The target is a SET domain-containing protein from Spongiibacteraceae.

Target sequence: MAKCYQVGKSEIHGKGLFARQDIAQGALLGICATRAVNEAGLHTLTMSDGSLVDVTCSLKYINHHKSLNVIYYDDFSVVALRNISAGEELLHDYGDEWP

Starting antibody Fv, with heavy and light chains each numbered sequentially: VH: EVQLQQSGPELVKPGASVKMSCKASGYLFLLYDMHWVKQKPGQGLEWIGFIRTVTGVAKYNEKFKGKATLTSDKSSSTAYMELSSLTSKDSAVYYCARASRKSRALPYWGQGTTLTVSS VL: DVLMTQTPLSLPVSLGDQASISCRSSQSLLGSGGTYGLEWYLQKPGQSPKLLIYKASNRASGVPDRFSGSGSGTDFTLKISRVEAEDLGVYYCFQTFQEPYTFGGGTKLEIK

In silico complex, binder last:
Amino acid sequence: MAKCYQVGKSEIHGKGLFARQDIAQGALLGICATRAVNEAGLHTLTMSDGSLVDVTCSLKYINHHKSLNVIYYDDFSVVALRNISAGEELLHDYGDEWP
Amino acid sequence: EVQLQQSGPELVKPGASVKMSCKASGYLFLLYDMHWVKQKPGQGLEWIGFIRTVTGVAKYNEKFKGKATLTSDKSSSTAYMELSSLTSKDSAVYYCARASRKSRALPYWGQGTTLTVSS
Amino acid sequence: DVLMTQTPLSLPVSLGDQASISCRSSQSLLGSGGTYGLEWYLQKPGQSPKLLIYKASNRASGVPDRFSGSGSGTDFTLKISRVEAEDLGVYYCFQTFQEPYTFGGGTKLEIK
């Protein structure tokens, strides 16, 4: 089954990830391939337990933006926050702890 | 300004079901999981489970599977918990609590819904 | 399931005293990233629980610096350096390392 996203040139930062088709809210876009690391790098996620992982698959190209449309979860899944139209750039935000 | 407003107290008979609500405001509802916690009168706290509001998928403490059903309605920013086949053991205060995204802490709690099951 | 044991069950103090509350887990709460899935909550009479400490030692926003959390492995401590009247209530530890998440039995802080 072809993935619902593709790598392309981003107006935000270098490469980005773009919807190939309309994506429904709540849809699973994929599960990140990851590698544990000791230091933060370009494609590093900080997990809820504080561990650091590099994303090693194309989901690493999801750029940061406050107008996010996808969410990463602890199980490395990436889920659509809202309906996303074909051609939109996929964007996430690092959510810091705010009680 | 984050607020979780829970539905009012319930007095019900054994064997019935009840559905209580938790209306969220002051934040983007779909960005955060909603947890539910039970507290029997004069006793401690017990984690029931959570619903991932963006997907509608819930996870449960095994102790509460079959007893509790968690749902949510994104259009009204409201989470629900239904308790079925009620007995006196279900008499408690039930809280909703919003999780953080970066930790599993529960920084925001509703005021609680008191459920009394009596014959 | 991870069992959480709090001591003491009741802790009577005078205003201005230091208070220390212990929480022990039946297994390590250490995550792979070096932080602990351990929180502390205060429930004042007639109120909902309020988050005090997350990841064992981080104060939540708005929590006075007289509250501090410490510990490692299976042994965790909440300290209150100078107890004030608004600190009365029941303190709960809560582990979020492994589902089902579990609370300690609570410690009631009482002013004489």

All structures and outcomes here are computed predictions about the binding interface, not measurements.

## Heavy R52W

Heavy Arg52 rests against target Tyr73. Can you order R52W without worrying about losing binding?

No, predicted binding drops sharply. The candidate has no reliable pose, so its contacts cannot be read. The rigid indole may not fit where a flexible, charged side chain does.

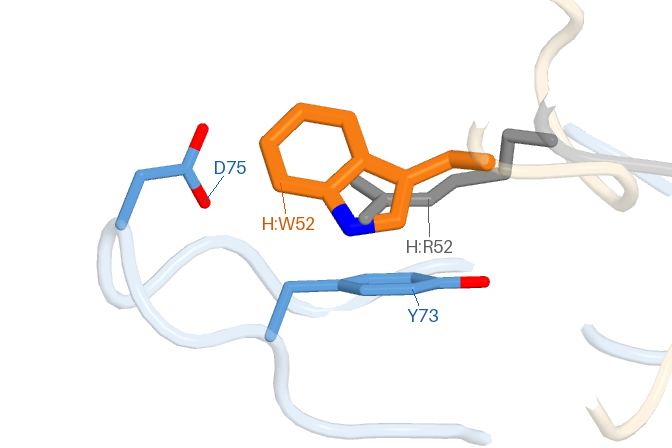
Heavy R52W near target Tyr73 and Asp75, with the old side chain gray, the new one orange and target residues blue. These views use one predicted model apiece and draw its polar contacts as dashes; the text goes by what most predictions agree on, which may be fewer bonds.

## Heavy V54D

Heavy Val54 sits against target Tyr73, Val79 and Leu81. Does V54D leave binding unchanged?

No, modelled binding falls steeply, and the antibody cannot be placed with confidence. Burying a carboxylate in this hydrophobic patch probably strips away its water with nothing in return.

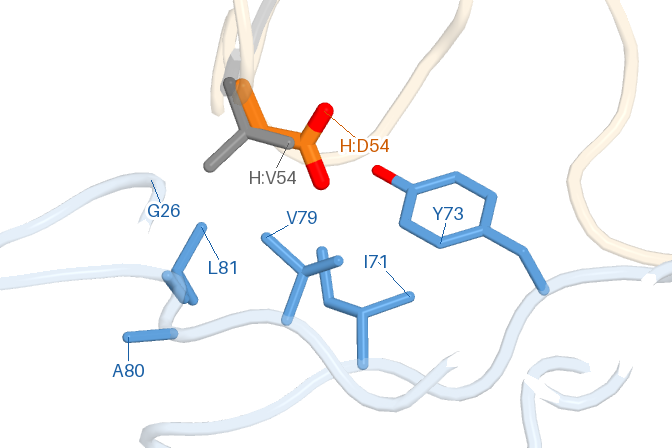
Heavy V54D, laid onto the earlier pose, near target Tyr73, Val79 and Leu81.

## Heavy L28D

Heavy Leu28 has no steady contact with the target. Is the binder weaker or stronger with L28D?

Stronger, by prediction, and this candidate becomes the incumbent. Heavy Asp28 only grazes target Leu81, while heavy Val54 loses contact with target Tyr73. These contacts do not explain the gain.

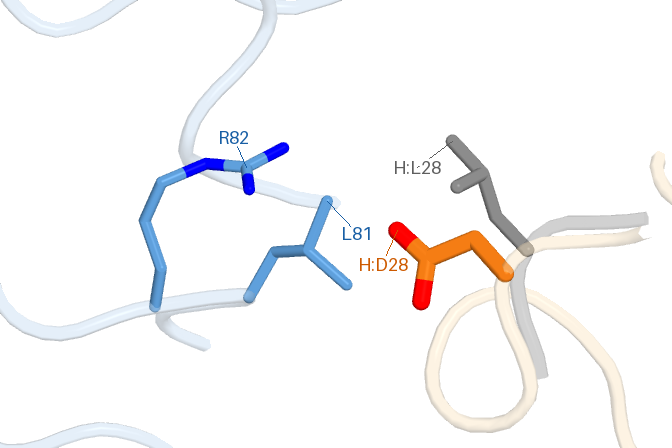
Heavy L28D beside target Leu81 and Arg82.

## Light S32Y

Light Ser32 brushes target Asp49 and Ser51. Can you make S32Y without giving up binding?

No, binding is expected to drop. Light Tyr32 meets target Ala36 and Ser51, with a hydrogen bond between its backbone and that of Ser51. Contacts also appear elsewhere, including a salt bridge from heavy Arg52 to target Asp75. Accommodating the large ring may cost more than these contacts repay.

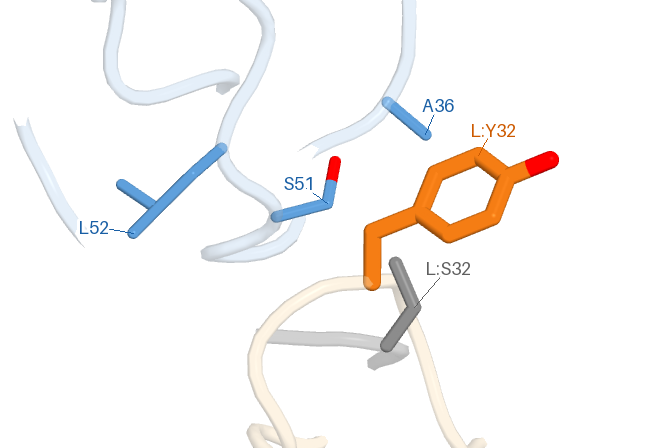
Light S32Y with target Ala36, Ser51 and Leu52.

## Heavy K102F

Heavy Lys102 lies along target Tyr94, Asp96 and Glu97. Does binding stay the same with K102F?

No, computed binding goes down. Heavy Phe102 only skims target Ser48 and Glu97, suggesting that a broad, stiff ring follows this acidic loop poorly.

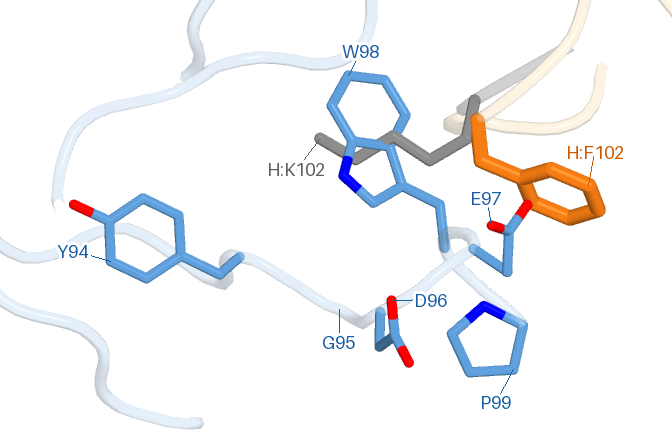
Heavy K102F beside the target stretch from Tyr94 to Pro99.

## Heavy S103E

Heavy Ser103 just reaches target Ser48. Does S103E make the binder weaker or stronger?

Neither, as modelled, so the incumbent stays. Heavy Glu103 makes only glancing contact with target Ser48 and Trp98, probably too little to matter.

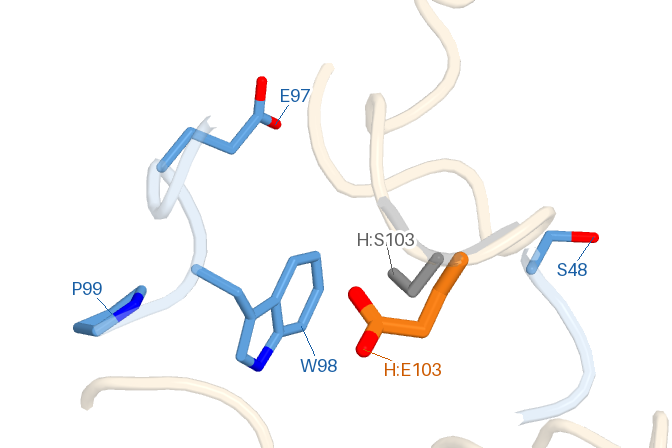
Heavy S103E near target Ser48 and Trp98.

## Light N58A

Light Asn58 makes no lasting target contact. Is N58A safe to order?

Yes, predicted binding holds steady, though the mutation is not kept. Alanine also stays clear of the target, which likely explains the tolerance. Elsewhere, heavy Lys102 picks up contact with target Gly95.

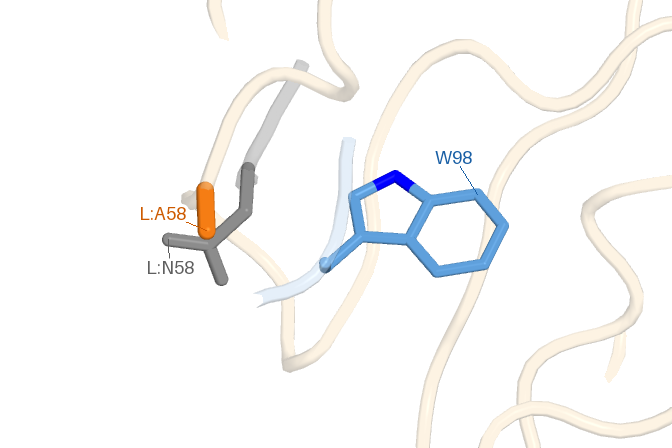
Light N58A with target Trp98.

## Heavy K102I

The incumbent's heavy Lys102 contacts target Tyr94, Asp96 and Glu97. Does K102I leave binding unchanged?

Yes, predicted binding is about the same, and lysine stays. Heavy Ile102 settles against target Asp96 and Trp98. The positive charge thus seems dispensable despite the acidic neighbours, and phenylalanine's difficulty is more likely its shape.

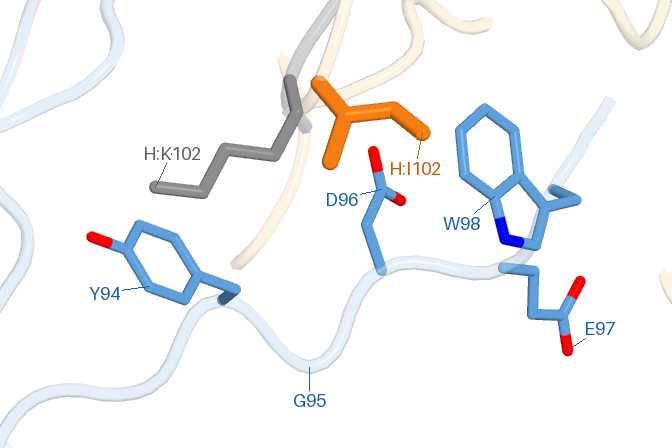
Heavy K102I beside target residues Tyr94 to Trp98.

## Light S32F

Light Ser32 is in faint contact with target Asp49 and Ser51. Weaker or stronger: the binder with S32F?

Weaker, by prediction. Light Phe32 lies against target Val53 and Phe76, and light Thr35 loses its hydrogen bond to the backbone of target Asp49. Both aromatic replacements do worse than serine, suggesting that bulk here disturbs how the loop sits.

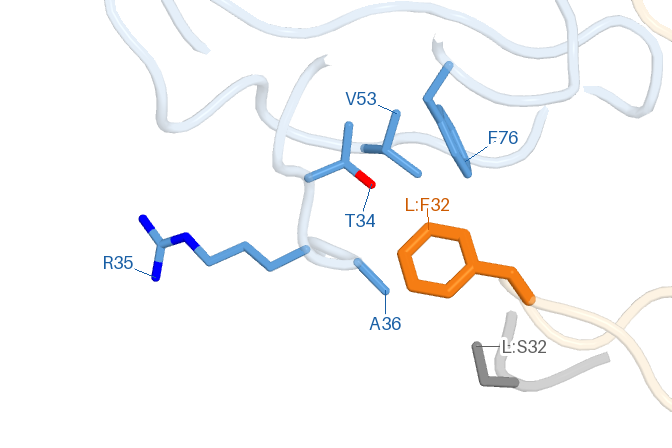
Light S32F near target Val53 and Phe76, with the old binder laid onto the new pose.

## Light N58H

Light Asn58 has no regular partner on the target. Can you introduce N58H without losing binding?

Yes, binding is expected to hold, and the incumbent stands. Histidine finds no partner either, while heavy Lys102 again gains target Gly95. Light position 58 appears to lie outside the working interface.

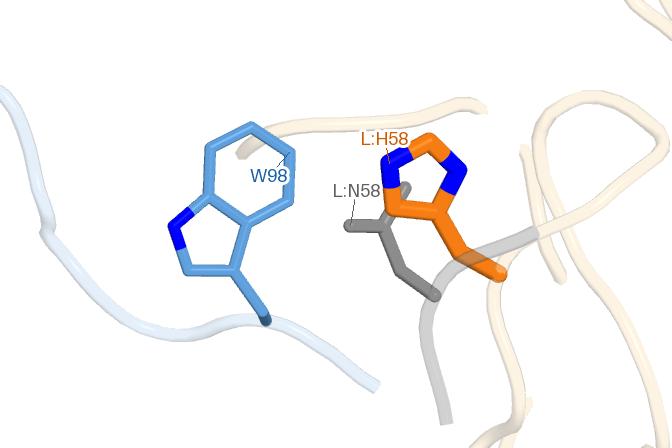
Light N58H with target Trp98.

## Heavy R101A

Heavy Arg101 hydrogen-bonds to the backbone of target Asp93. Is binding unaffected by R101A?

No, modelled binding declines. Heavy Ala101 contacts target Gly95 and Asp96, and salt bridges form from heavy Asp28 to target Arg82 and from heavy Arg52 to target Asp75. These apparently cannot replace arginine's hydrogen bond and its charge near an acidic loop.

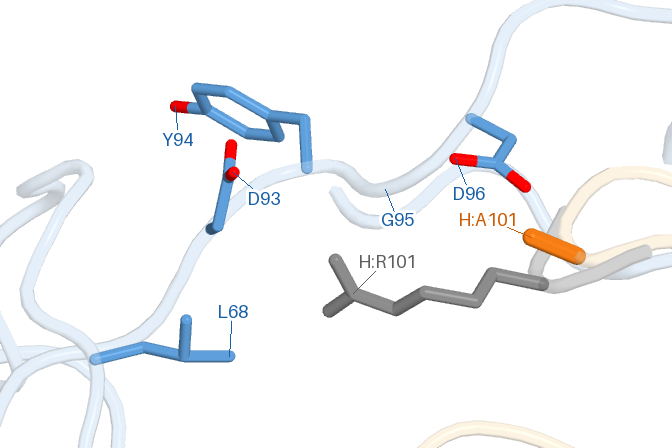
Heavy R101A near target Asp93, Gly95 and Asp96.

## Heavy T55D

Heavy Thr55 leans on target Val79. Is the binder weaker or stronger with T55D?

Much stronger, by prediction, and the new incumbent carries both heavy L28D and T55D. Heavy Asp55 contacts target Gly26 as well as Val79. Heavy Arg52 gains a salt bridge to target Asp75 and a hydrogen bond to target Ser77, while the backbone of heavy Val54 bonds to target Gln25.

In exchange, heavy Leu31 leaves target Ile71, and light Thr35 loses its bond to the backbone of target Asp49. The aspartate may help indirectly, settling its loop so that its neighbours make better polar contacts.

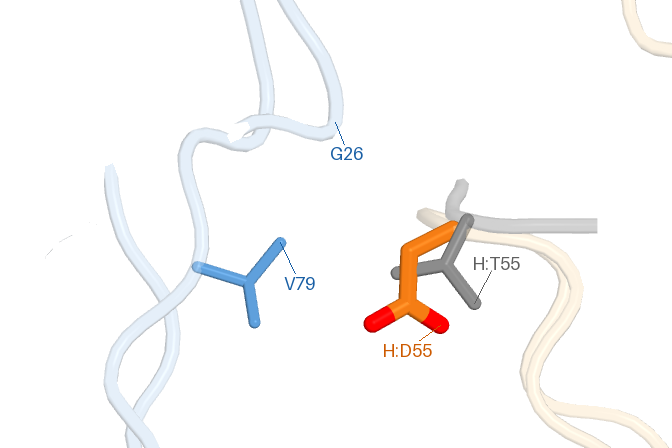
Heavy T55D with target Gly26 and Val79.

## Heavy L30V

Heavy Leu30 rests on target Gln25. Can you order L30V without sacrificing binding?

Yes, computed binding holds steady, but the mutation is not adopted. Heavy Val30 meets target Leu81 instead, and heavy Val54 and Lys74 lose their hydrogen bonds to target Gln25. The new hydrophobic contact may offset those losses.

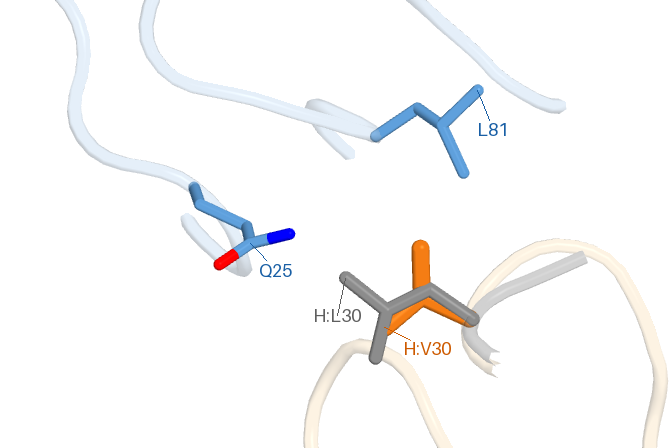
Heavy L30V with target Gln25 and Leu81.

## Heavy D28E

In the incumbent, heavy Asp28 now forms a salt bridge with target Arg82. Does D28E leave binding unchanged?

Yes, the prediction is about the same, so aspartate stays. Glutamate preserves the bridge, suggesting that either length of acid can reach the flexible arginine.

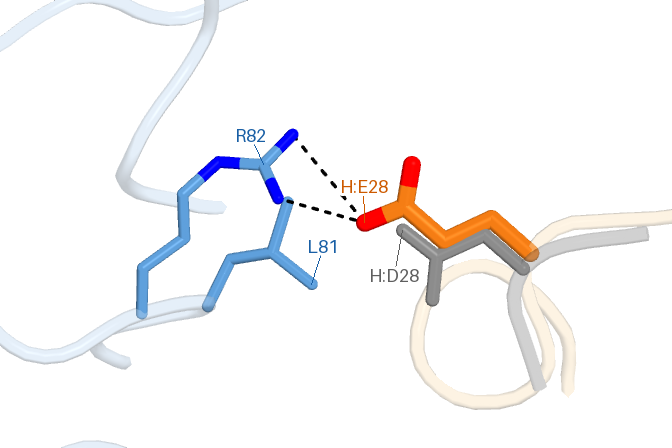
Heavy D28E beside target Leu81 and Arg82.

## Heavy D33N

Heavy Asp33 grazes target Tyr73. Does D33N weaken or strengthen binding?

Neither, as modelled, and the incumbent remains. The similarly shaped asparagine keeps that faint contact, so the charge seems to contribute little.

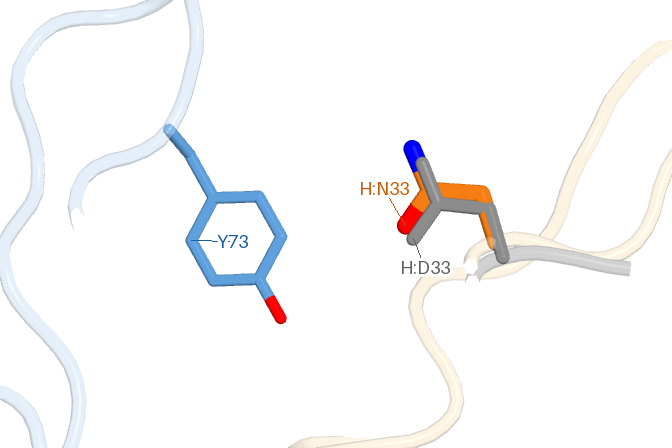
Heavy D33N near target Tyr73.

## Light T35Y

Light Thr35 now only skims target Asp49 and Gly50. Can you make T35Y and keep binding?

Yes, predicted binding holds, though threonine is retained. Tyrosine sits more fully against target Gly50, apparently too small a change to count.

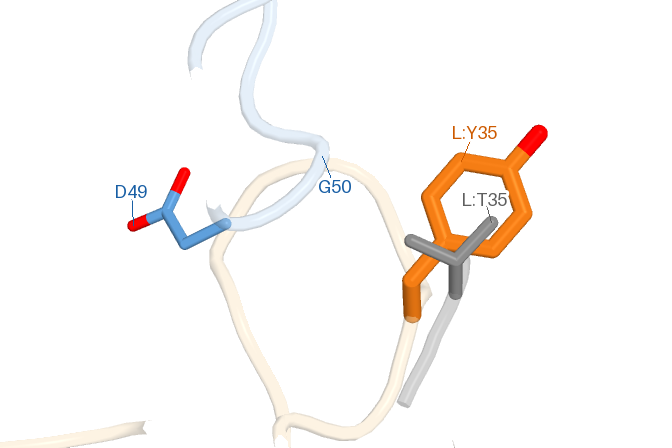
Light T35Y with target Asp49 and Gly50.

## Light S61Y

Light Ser61 brushes target Trp98 and Pro99. Does binding stay level with S61Y?

Yes, computed binding is about level, and the incumbent stays. Light Tyr61 rests on target Trp98 while heavy Lys102 loses its packing against target Gly95, changes that may cancel.

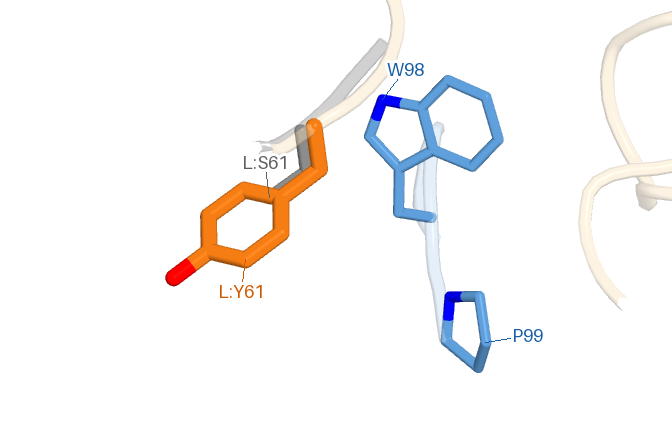
Light S61Y with target Trp98 and Pro99.

## Heavy K102I alongside T55D

Heavy Lys102 now runs along target Tyr94 through Glu97 and hydrogen-bonds to the backbone of target Gly95. Is this incumbent weaker or stronger with K102I?

Neither, by prediction, so lysine remains. Heavy Ile102 keeps only the contact with target Glu97. The contacts do not explain why so much can be shed at so little cost.

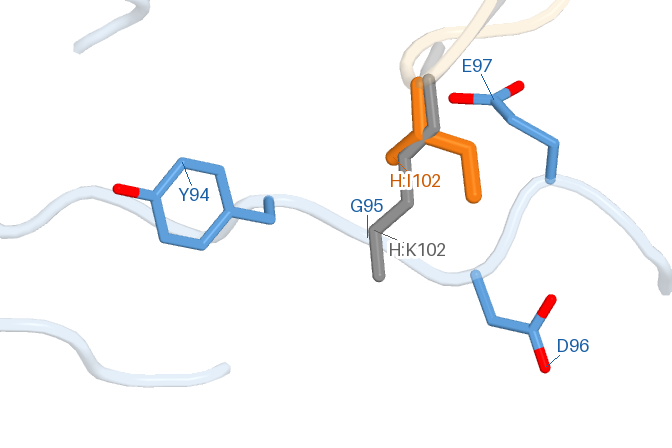
Heavy K102I beside target residues Tyr94 to Glu97.

## What the target wants

The best design carries heavy L28D and T55D, and its predicted binding is far better than that of the starting antibody.

Final sequence: VH: EVQLQQSGPELVKPGASVKMSCKASGYDFLLYDMHWVKQKPGQGLEWIGFIRTVDGVAKYNEKFKGKATLTSDKSSSTAYMELSSLTSKDSAVYYCARASRKSRALPYWGQGTTLTVSS VL: DVLMTQTPLSLPVSLGDQASISCRSSQSLLGSGGTYGLEWYLQKPGQSPKLLIYKASNRASGVPDRFSGSGSGTDFTLKISRVEAEDLGVYYCFQTFQEPYTFGGGTKLEIK

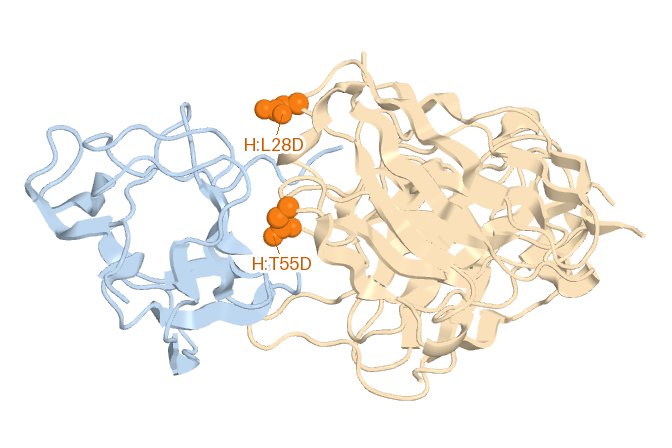
The final complex, with the target pale blue, the binder pale orange and the side chains from heavy L28D and T55D as orange spheres.

The predictions favor an interface carried mainly by the heavy chain. Heavy position 54 suits a compact hydrophobic residue against target Tyr73, Val79 and Leu81, while heavy Leu31 covers target Leu68 and Leu81. Heavy position 52 suits arginine, which reaches target Tyr73, Asp75 and Ser77. Aspartate at heavy 55 brings the largest predicted gain, and either acid at heavy 28 pairs with target Arg82.

Along the target's acidic loops, the predictions favor keeping heavy Arg101, with lysine or isoleucine at heavy 102. Heavy Arg104 bridges to target Asp49 and Asp74, although no mutation tests it. On the light chain, a small serine is preferred at position 32, while added contact at 35 or 61 brings no clear benefit.

The changes to avoid, as modelled, are aspartate at heavy 54, alanine at heavy 101, and aromatic bulk at heavy 52, heavy 102 or light 32.